The target was a bacterial dephospho-CoA kinase, the enzyme that catalyses the last step of coenzyme A biosynthesis. The site was formed mostly by helices and combined hydrophobic surfaces with charged side chains, many of them arginines.

Target sequence: MIRVALAGGIGSGKSAATAYLRGRGYLVVDADEVAREVVRPGRPAFMALVDAFGSALLDPSGALDRAFLAGIVFSDPSARRRVEAITHPRIGEAMAAVLEGAAGDVAFVALPLYRSEHRDLLGLDEVWALEVSPETALARLSAERNMEPADARARIAAQVTNEERRRLADRVIDNEGSLEDLHRSLDDALAGLGAGARRG

The starting binder was a helical minibinder of 78 residues: SYKLYILLLYLIAAKMGNGFWDAFLDEAYNDEDRSPEGSGEFSSEEKSLLEKYAKKIKEAKSDEEIRQIYFEIAAEVQ

Co-folded model of the target and the binder:
């Protein structure tokens, strides 16, 4: 099994890329979806957070009050470490379980931000950086998500740059063009993965 | 507003480079019960606050500076 990380920032077209790969029959594990799932009410990480910080964390529906928890974490580094110690192992376990149960020759891990630690943690063989110019990302966020331009600009400016992503990637997937261009670039990258693309 | 406050927390999370918080806060930002209703645009005052704090967050060089910026946001925006 070849494990490929697909890393892309906001507005990079990661959803379109993952949808195409899934349509081709590949497993795609989305780290953002796993992160949201592991802290749903009743899950072990949810219960551990409530045990550690009390029911003041809960909104009226009984779910985590995300802004309140973030406030605790951003104001207190030791609280940050406790939250991460609770959540990160559960996210890792959930991602690994999905990947270990997978059939086929290639599986993808979609990450908003790739870090060098992920390669060993997730057993990644390759990292693909999905790339788009800030200008195109802004236009797509406006057109596809109705995102207010000031919001979109702030989020784009806050994330790592395309250059920073390239430094950690084995391949760049350009998404400046059409959806058909993206599909072709993904097909070319898939062809490059053949048996000879595996690390030695 | 609540929407502006959550966006600023998201920017702090992005500065810290932690993917869990990105996904976690993005869900809060889109929460119908907690999101500002109405215009869908930030006011002139909200845009000014966004520009101010986005710059401070981007320029922060330490966890202590981020913590201080969070307290300023909590006092002024929340």
């Amino acid at each position: 099994m070849i494990r490929v990380a697909l890393a892309g920032g906001i507005g990079s077209g990661k959803s379109a890329a993952t949808a195409y790969l899934r349509g081709r029959g590949y497993l795609v594990v989305d780290a953002d979806e796993v992160a949201r799932e592991v802290v749903r009410p009743g899950r072990p990480a949810f219960m551990a957070l409530v045990d550690a910080f009390g029911s003041a964390l809960l909104d009226p529906s009984g779910a985590l009050d995300r802004a309140f928890l973030a406030g605790i974490v951003f104001s207190d580094p030791s609280a940050r470490r406790r939250v991460e110690a609770i959540t990160h192992p559960r996210i890792g376990e959930a991602m690994a379980a999905v990947l270990e149960g997978a059939a086929g020759d290639v599986a993808f891990v979609a990450l908003p931000l790739y870090r060098s630690e992920h390669r060993d943690l997730l057993g990644l063989d390759e990292v693909w950086a999905l790339e788009v110019s800030p200008e195109t990302a802004l236009a797509r966020l406006s057109a596809e998500r109705n995102m207010e331009p000031a919001d979109a600009r702030a989020r784009i400016a806050a994330q790592v740059t395309n250059e920073e992503r390239r430094r950690l990637a084995d391949r760049v997937i350009d998404n400046e063009g059409s959806l058909e261009d993206l599909h072709r670039s993904l097909d070319d990258a898939l062809a490059g993965l053949g048996a000879g693309a595996r690390r030695g | 507003s609540y929407k502006l406050y959550i966006l600023l927390l998201y920017l702090i999370a992005a500065k810290m480079g932690n993917g869990f918080w990105d996904a976690f806060l993005d869900e809060a930002y889109n929460d119908e019960d907690r999101s500002p209703e109405g215009s869908g645009e930030f006011s002139s005052e909200e845009k000014s606050l966004l520009e101010k704090y986005a710059k401070k967050i981007k320029e922060a060089k330490s966890d202590e500076e981020i913590r201080q910026i969070y307290f300023e946001i909590a006092a002024e925006v929340q």

All structures and binding changes described here were predicted by computation, not observed in experiments. Each candidate was made from the best design so far, called the template, and compared with it. Mutations always refer to the binder.

## Candidate 1: R34H and Y70S

Binder R34, in helix 2, formed a salt bridge with target D65, while Y70, in helix 4, lay against target G71, F74 and S75. With R34H and Y70S, the binder ended up with about the same predicted binding, and the template stayed.

H34 made no lasting contact, but S70 remained against target F74 and S75 and hydrogen-bonded to the F74 backbone. That bond may have compensated for the missing ring.

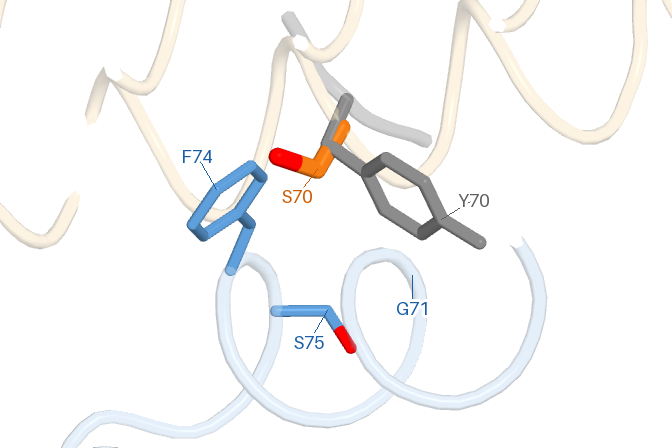
Y70S beside target G71, F74 and S75, with the old side chain in gray, the new one in orange and target residues in blue. Throughout, dashed lines are the polar contacts of just the one model drawn; the description keeps to bonds found in a majority of the models.

## Candidate 2: A13F and Y29F

Binder A13, in helix 1, only grazed target F74. Y29, in helix 2, hydrogen-bonded to target D151 and rested against D151 and R155. The change to two phenylalanines seemed to hurt predicted binding and was dropped.

The binder shifted, with F13 meeting target A70, V73 and F74, and F29 making only a backbone hydrogen bond to target R155. Either crowding at position 13 or loss of the tyrosine hydroxyl could have been responsible.

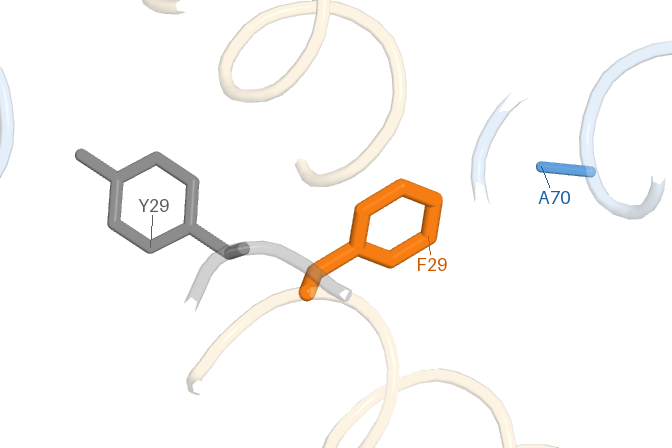
Y29F, with the old binder overlaid on the new pose and target A70 drawn.

## Candidate 3: R34A

This mutation removed the binder arginine that paired with target D65. Between R34A and the template, predicted binding was a tie, so the template was retained.

A34 had no stable contact with the target. The salt bridge therefore appeared dispensable, as ion pairs often are when water competes for both charges.

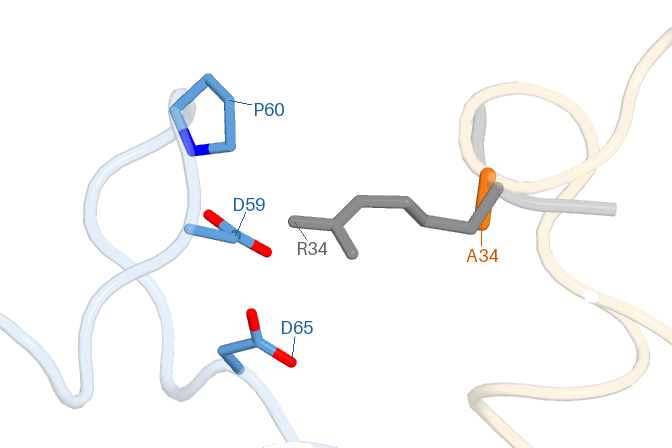
R34A with target D59, P60 and D65.

## Candidate 4: Y5F, Y29W and Y70H

Binder Y5, in helix 1, brushed target A67, Y29 engaged target D151 and R155, and Y70 covered target G71, F74 and S75. As for replacing these tyrosines, the binder ended up with worse computed binding, and none of the mutations was kept.

F5 remained peripheral, H70 lost target S75, and W29 gave up target D151 and scarcely reached R155. Another setback without the hydrogen bond from position 29 suggested that it mattered, although neither candidate isolated it.

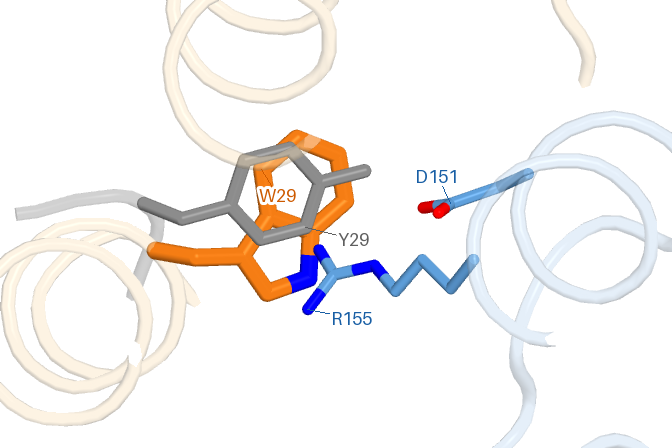
Y29W with target D151 and R155.

## Candidate 5: I6G, F20Q and F24M

Binder I6, in helix 1, touched target A67. In helix 2, F20 contacted target A35 and I91, and F24 sat among target V39, L64, R66 and L69. The combined change seemed to hurt modelled binding badly and was discarded.

In a shifted pose, G6 lost its contact, Q20 hydrogen-bonded to target H88, and M24 retained only target V39. A polar bond was probably poor compensation for so much hydrophobic packing, and glycine may also have loosened helix 1.

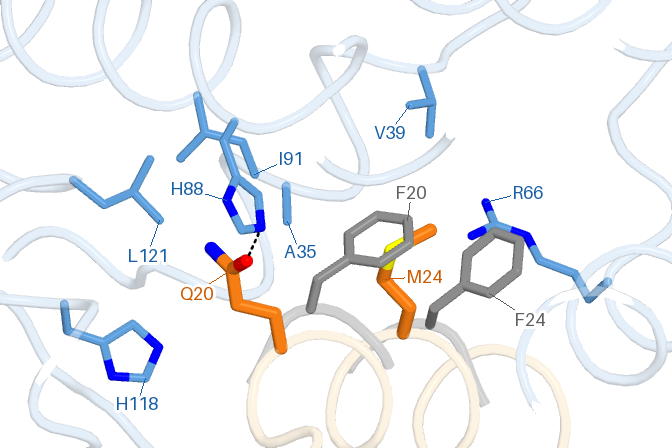
F24M and F20Q with target A35, V39, R66, H88 and I91.

## Candidate 6: I12Y, G17E and W21L

Binder I12, in helix 1, leaned on target F74, and the backbone of loop residue G17 hydrogen-bonded to target R115. W21, in helix 2, nestled among target L69, A70, V73 and V83. Against this candidate, the template held a large predicted advantage and stayed.

The mutant could not be placed reliably on the target, so no contacts were available to explain the loss or assign it to one mutation.

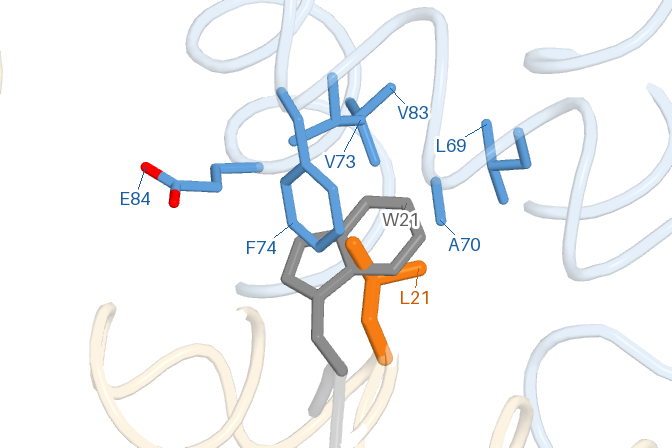
W21L with target L69, A70, V73, F74, V83 and E84.

## Candidate 7: L9Y and Y70R

Binder L9, in helix 1, contacted target A67 and F74, and Y70 met the same phenylalanine along with target G71 and S75. With L9Y and Y70R, the binder ended up far worse in predicted binding, and both were rejected.

Again, no dependable binding arrangement emerged. Extra bulk or charge around target F74 might have disrupted the fit, but this remained conjecture.

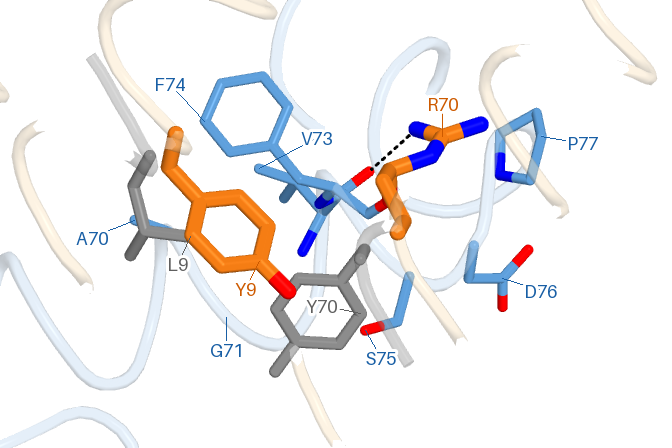
Y70R and L9Y with target A70, G71, V73, F74 and S75.

## Candidate 8: Y2V

Binder Y2, near the beginning of helix 1, made only glancing contact with target A67. The Y2V change seemed to help predicted binding, and this candidate became the template.

V2 itself had no persistent contact. Elsewhere, binder D31 gained a salt bridge with target R66, while I6 lost target A67 and F24 lost its backbone hydrogen bond to target R66. These indirect changes did not clearly explain the gain.

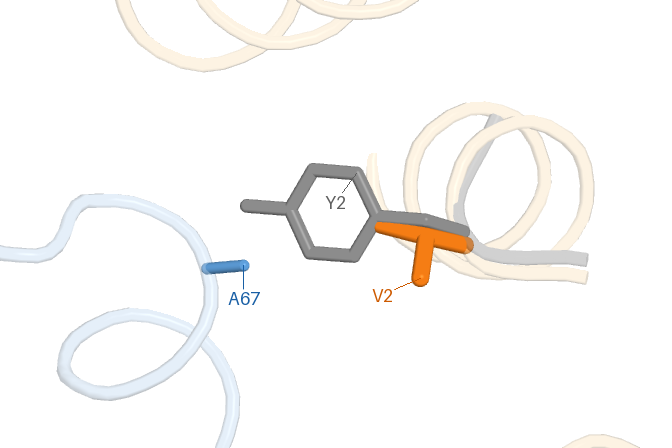
Y2V with target A67.

## Candidate 9: A14V and W21L

Binder A14, in helix 1, touched target A158, and W21 now lay against target L69, A70 and V73. In the computed comparison of A14V and W21L with the template, the advantage went to the candidate, and both were carried forward.

V14 reached target Q159 as well as A158, while L21 settled against target A70, V73 and F74. Both plausibly suited these largely nonpolar contacts, though their contributions could not be separated. Leucine was evidently acceptable at position 21, which pointed toward I12Y or G17E as the trouble in candidate 6.

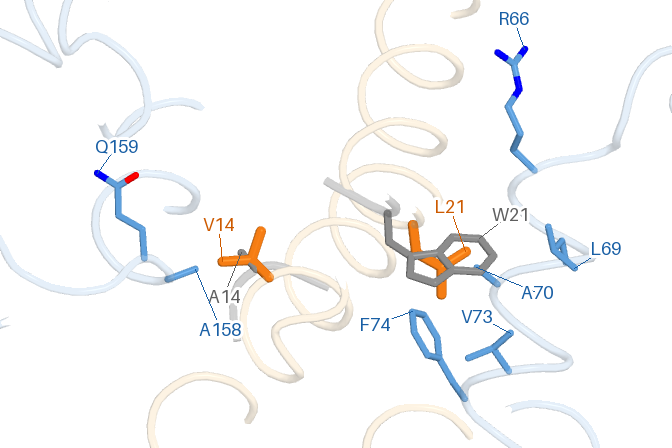
W21L and A14V with target A70, V73, F74, A158 and Q159.

## Candidate 10: L25R and K58L

Binder L25, in helix 2, rested on target A70, and K58, in helix 3, hydrogen-bonded to the backbone of target A157. As for L25R and K58L, the binder ended up with far weaker predicted binding, so the template stood.

R25 paired with target D32 and touched P112 in an altered pose, while L58 hardly reached target A157. Binder D26 also lost its salt bridge to target R155. The arginine may have drawn helix 2 out of position by favoring an acidic partner over a nonpolar surface.

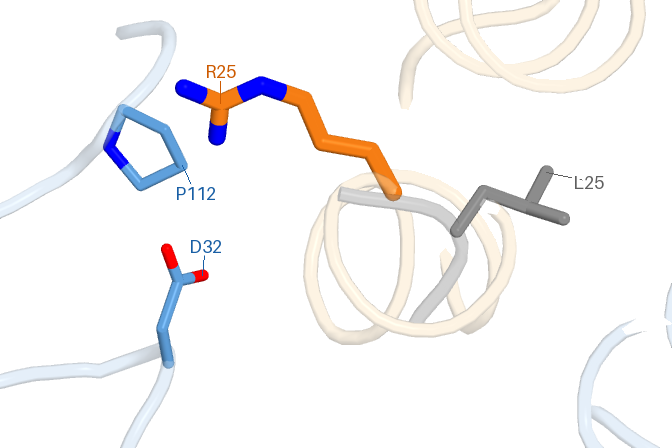
L25R with target D32 and P112, the old binder overlaid on the new pose.

## Candidate 11: V2Y, F24L and D33K

Neither binder V2 nor D33, in helix 2, had a steady partner, whereas F24 contacted target A35, R36, V39, R66 and L69. The triple change, which restored the original Y2, seemed to help modelled binding greatly and gave the new template.

L24 kept target R36, V39 and R66, and binder F20 extended to target V39 and L69. Y2 skimmed target D65 and A67, and K33 skimmed target R145, N146 and M147. The smaller leucine may have made room for F20. Since removing Y2 had helped earlier, F24L or D33K was the likelier source of the gain, but neither was tested alone.

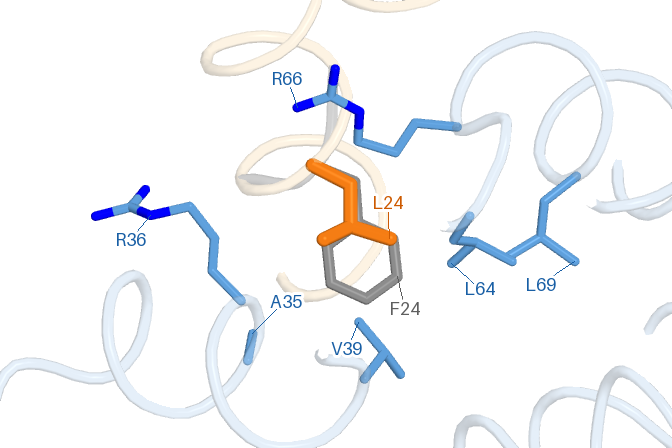
F24L with target A35, R36, V39, L64, R66 and L69.

## Candidate 12: E41P and R67A

Binder loop residue E41 lay against the similarly charged target E148, and R67, in helix 4, touched target S75. This pair of mutations tied with the template in predicted binding and was not adopted.

P41 only brushed target E148, and binder A67 only brushed target F74 and S75. Relief of repulsion may have balanced lost packing, or neither position contributed much.

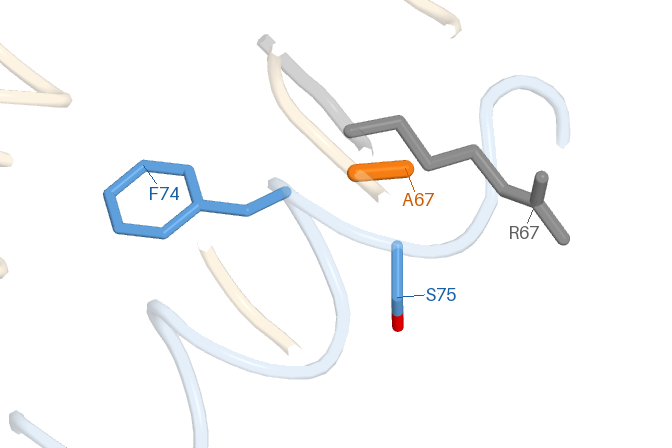
R67A with target F74 and S75.

## Candidate 13: L9H and L50Q

Binder L9 contacted target A67 and F74, and L50, in helix 3, covered target A150 and A154. With both leucines made polar, the binder ended up with worse expected binding, and the template was unchanged.

H9 kept the same partners. Q50 stayed against target A150 and hydrogen-bonded to its backbone, but lost A154. Burying polar groups against nonpolar surfaces carries a desolvation cost, which the new bond probably did not repay.

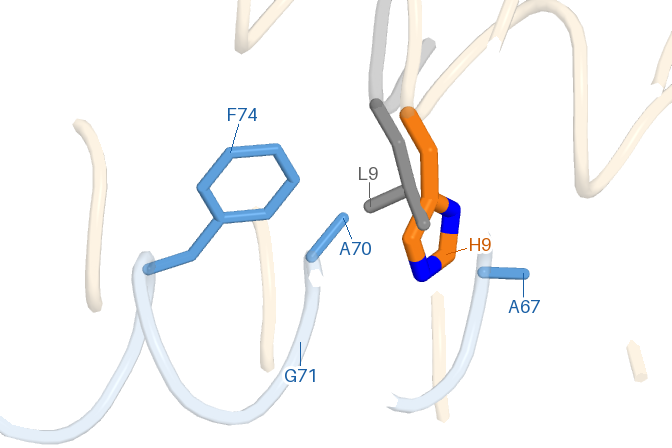
L9H with target A67, A70, G71 and F74.

## Candidate 14: G17R

Binder G17, in the loop after helix 1, was now only loosely in touch with target L113 and R115. The G17R change seemed to do little to predicted binding and was not kept.

R17 lay against target L113, made a backbone hydrogen bond to R115 and formed a salt bridge with E164. The cost of ordering a long, flexible side chain may have cancelled these gains.

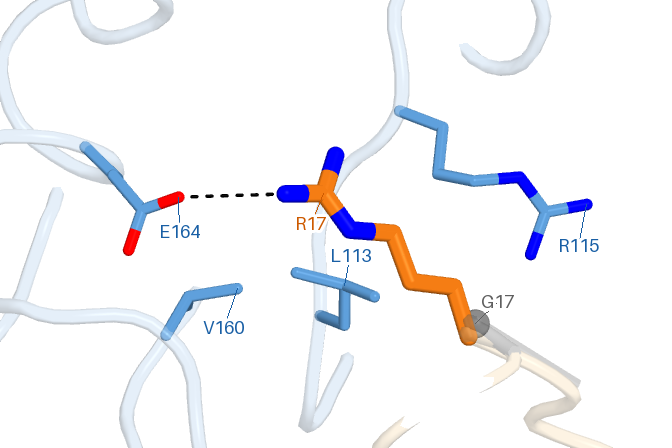
G17R with target L113, R115, V160 and E164.

## Candidate 15: D26E and E41D

Binder D26, in helix 2, formed a salt bridge with target R155, and E41 adjoined target E148. Set against the template, these conservative mutations produced a tie in computed binding, so neither was taken forward.

E26 preserved the bridge but approached the acidic target D32, and D41 remained beside target E148. With the charges unchanged, side-chain length apparently mattered little.

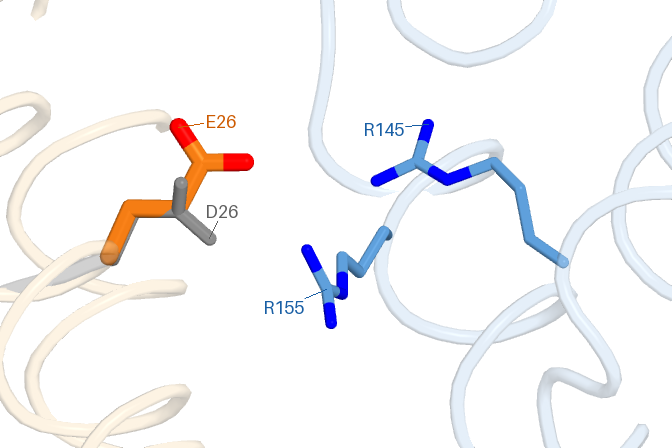
D26E with target R145 and R155.

## Candidate 16: E27F and A28G

In helix 2, binder E27 formed salt bridges with target R40 and R66 and leaned on R36, while A28 touched target R66. The double change seemed to hurt predicted binding severely and was rejected.

F27 merely rested against target R66, G28 lost contact, and binder D31 no longer paired with that arginine. Removing an acid from such a basic patch was a likely cause, although glycine could also have destabilized the helix.

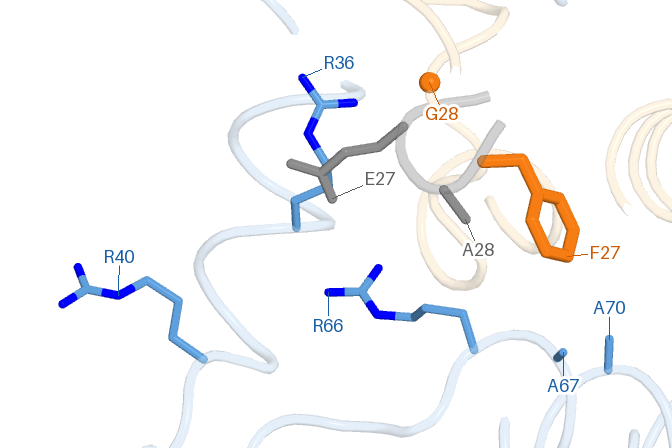
E27F and A28G with target R36, R40, R66, A67 and A70.

## What the predictions favored

Candidate 11 was the best design overall, with far better predicted binding than the start and a confidently modelled interface. It carried A14V, W21L, F24L and D33K.

Final sequence: SYKLYILLLYLIAVKMGNGFLDALLDEAYNDEKRSPEGSGEFSSEEKSLLEKYAKKIKEAKSDEEIRQIYFEIAAEVQ

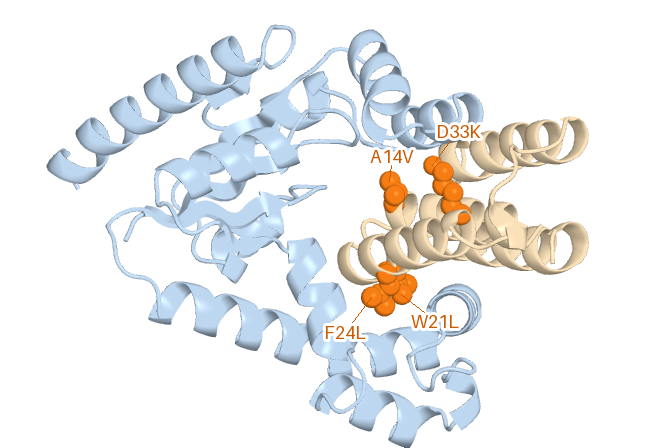
The whole final complex, with the target in pale blue, the binder in pale orange and side chains that differ from the start as orange spheres.

The predictions favored a hydrophobic face on binder helix 2. F20 lay among target A35, V39, L69, T87 and I91, leucines at 21 and 25 covered the surface around target A70, and L24 met target R36, V39 and R66. Fit seemed to matter more than size, since improved candidates had leucine in place of the aromatics at 21 and 24. Binder L9, I12, M16 and Y70 surrounded target F74, while L7, Y10, L11, V14 and L50 lined the target helix from A150 to A158.

Around this core, the favored designs matched the target's charges. Binder E27 and D31 faced the basic patch at target R40 and R66, an acid at position 26 paired with target R155, and Y29 hydrogen-bonded to target D151. Binder positions 34, 41 and 67 were tolerant, and arginine at 17 and serine at 70 were accepted without evident gain.

The predictions disfavored candidates that put polar or charged side chains at binder positions 9, 20, 25 or 50, added large rings at 12 or 13, introduced glycine into helices, or replaced E27 or Y29. Those mutations all came in combinations, so they marked patterns to avoid rather than individually established penalties.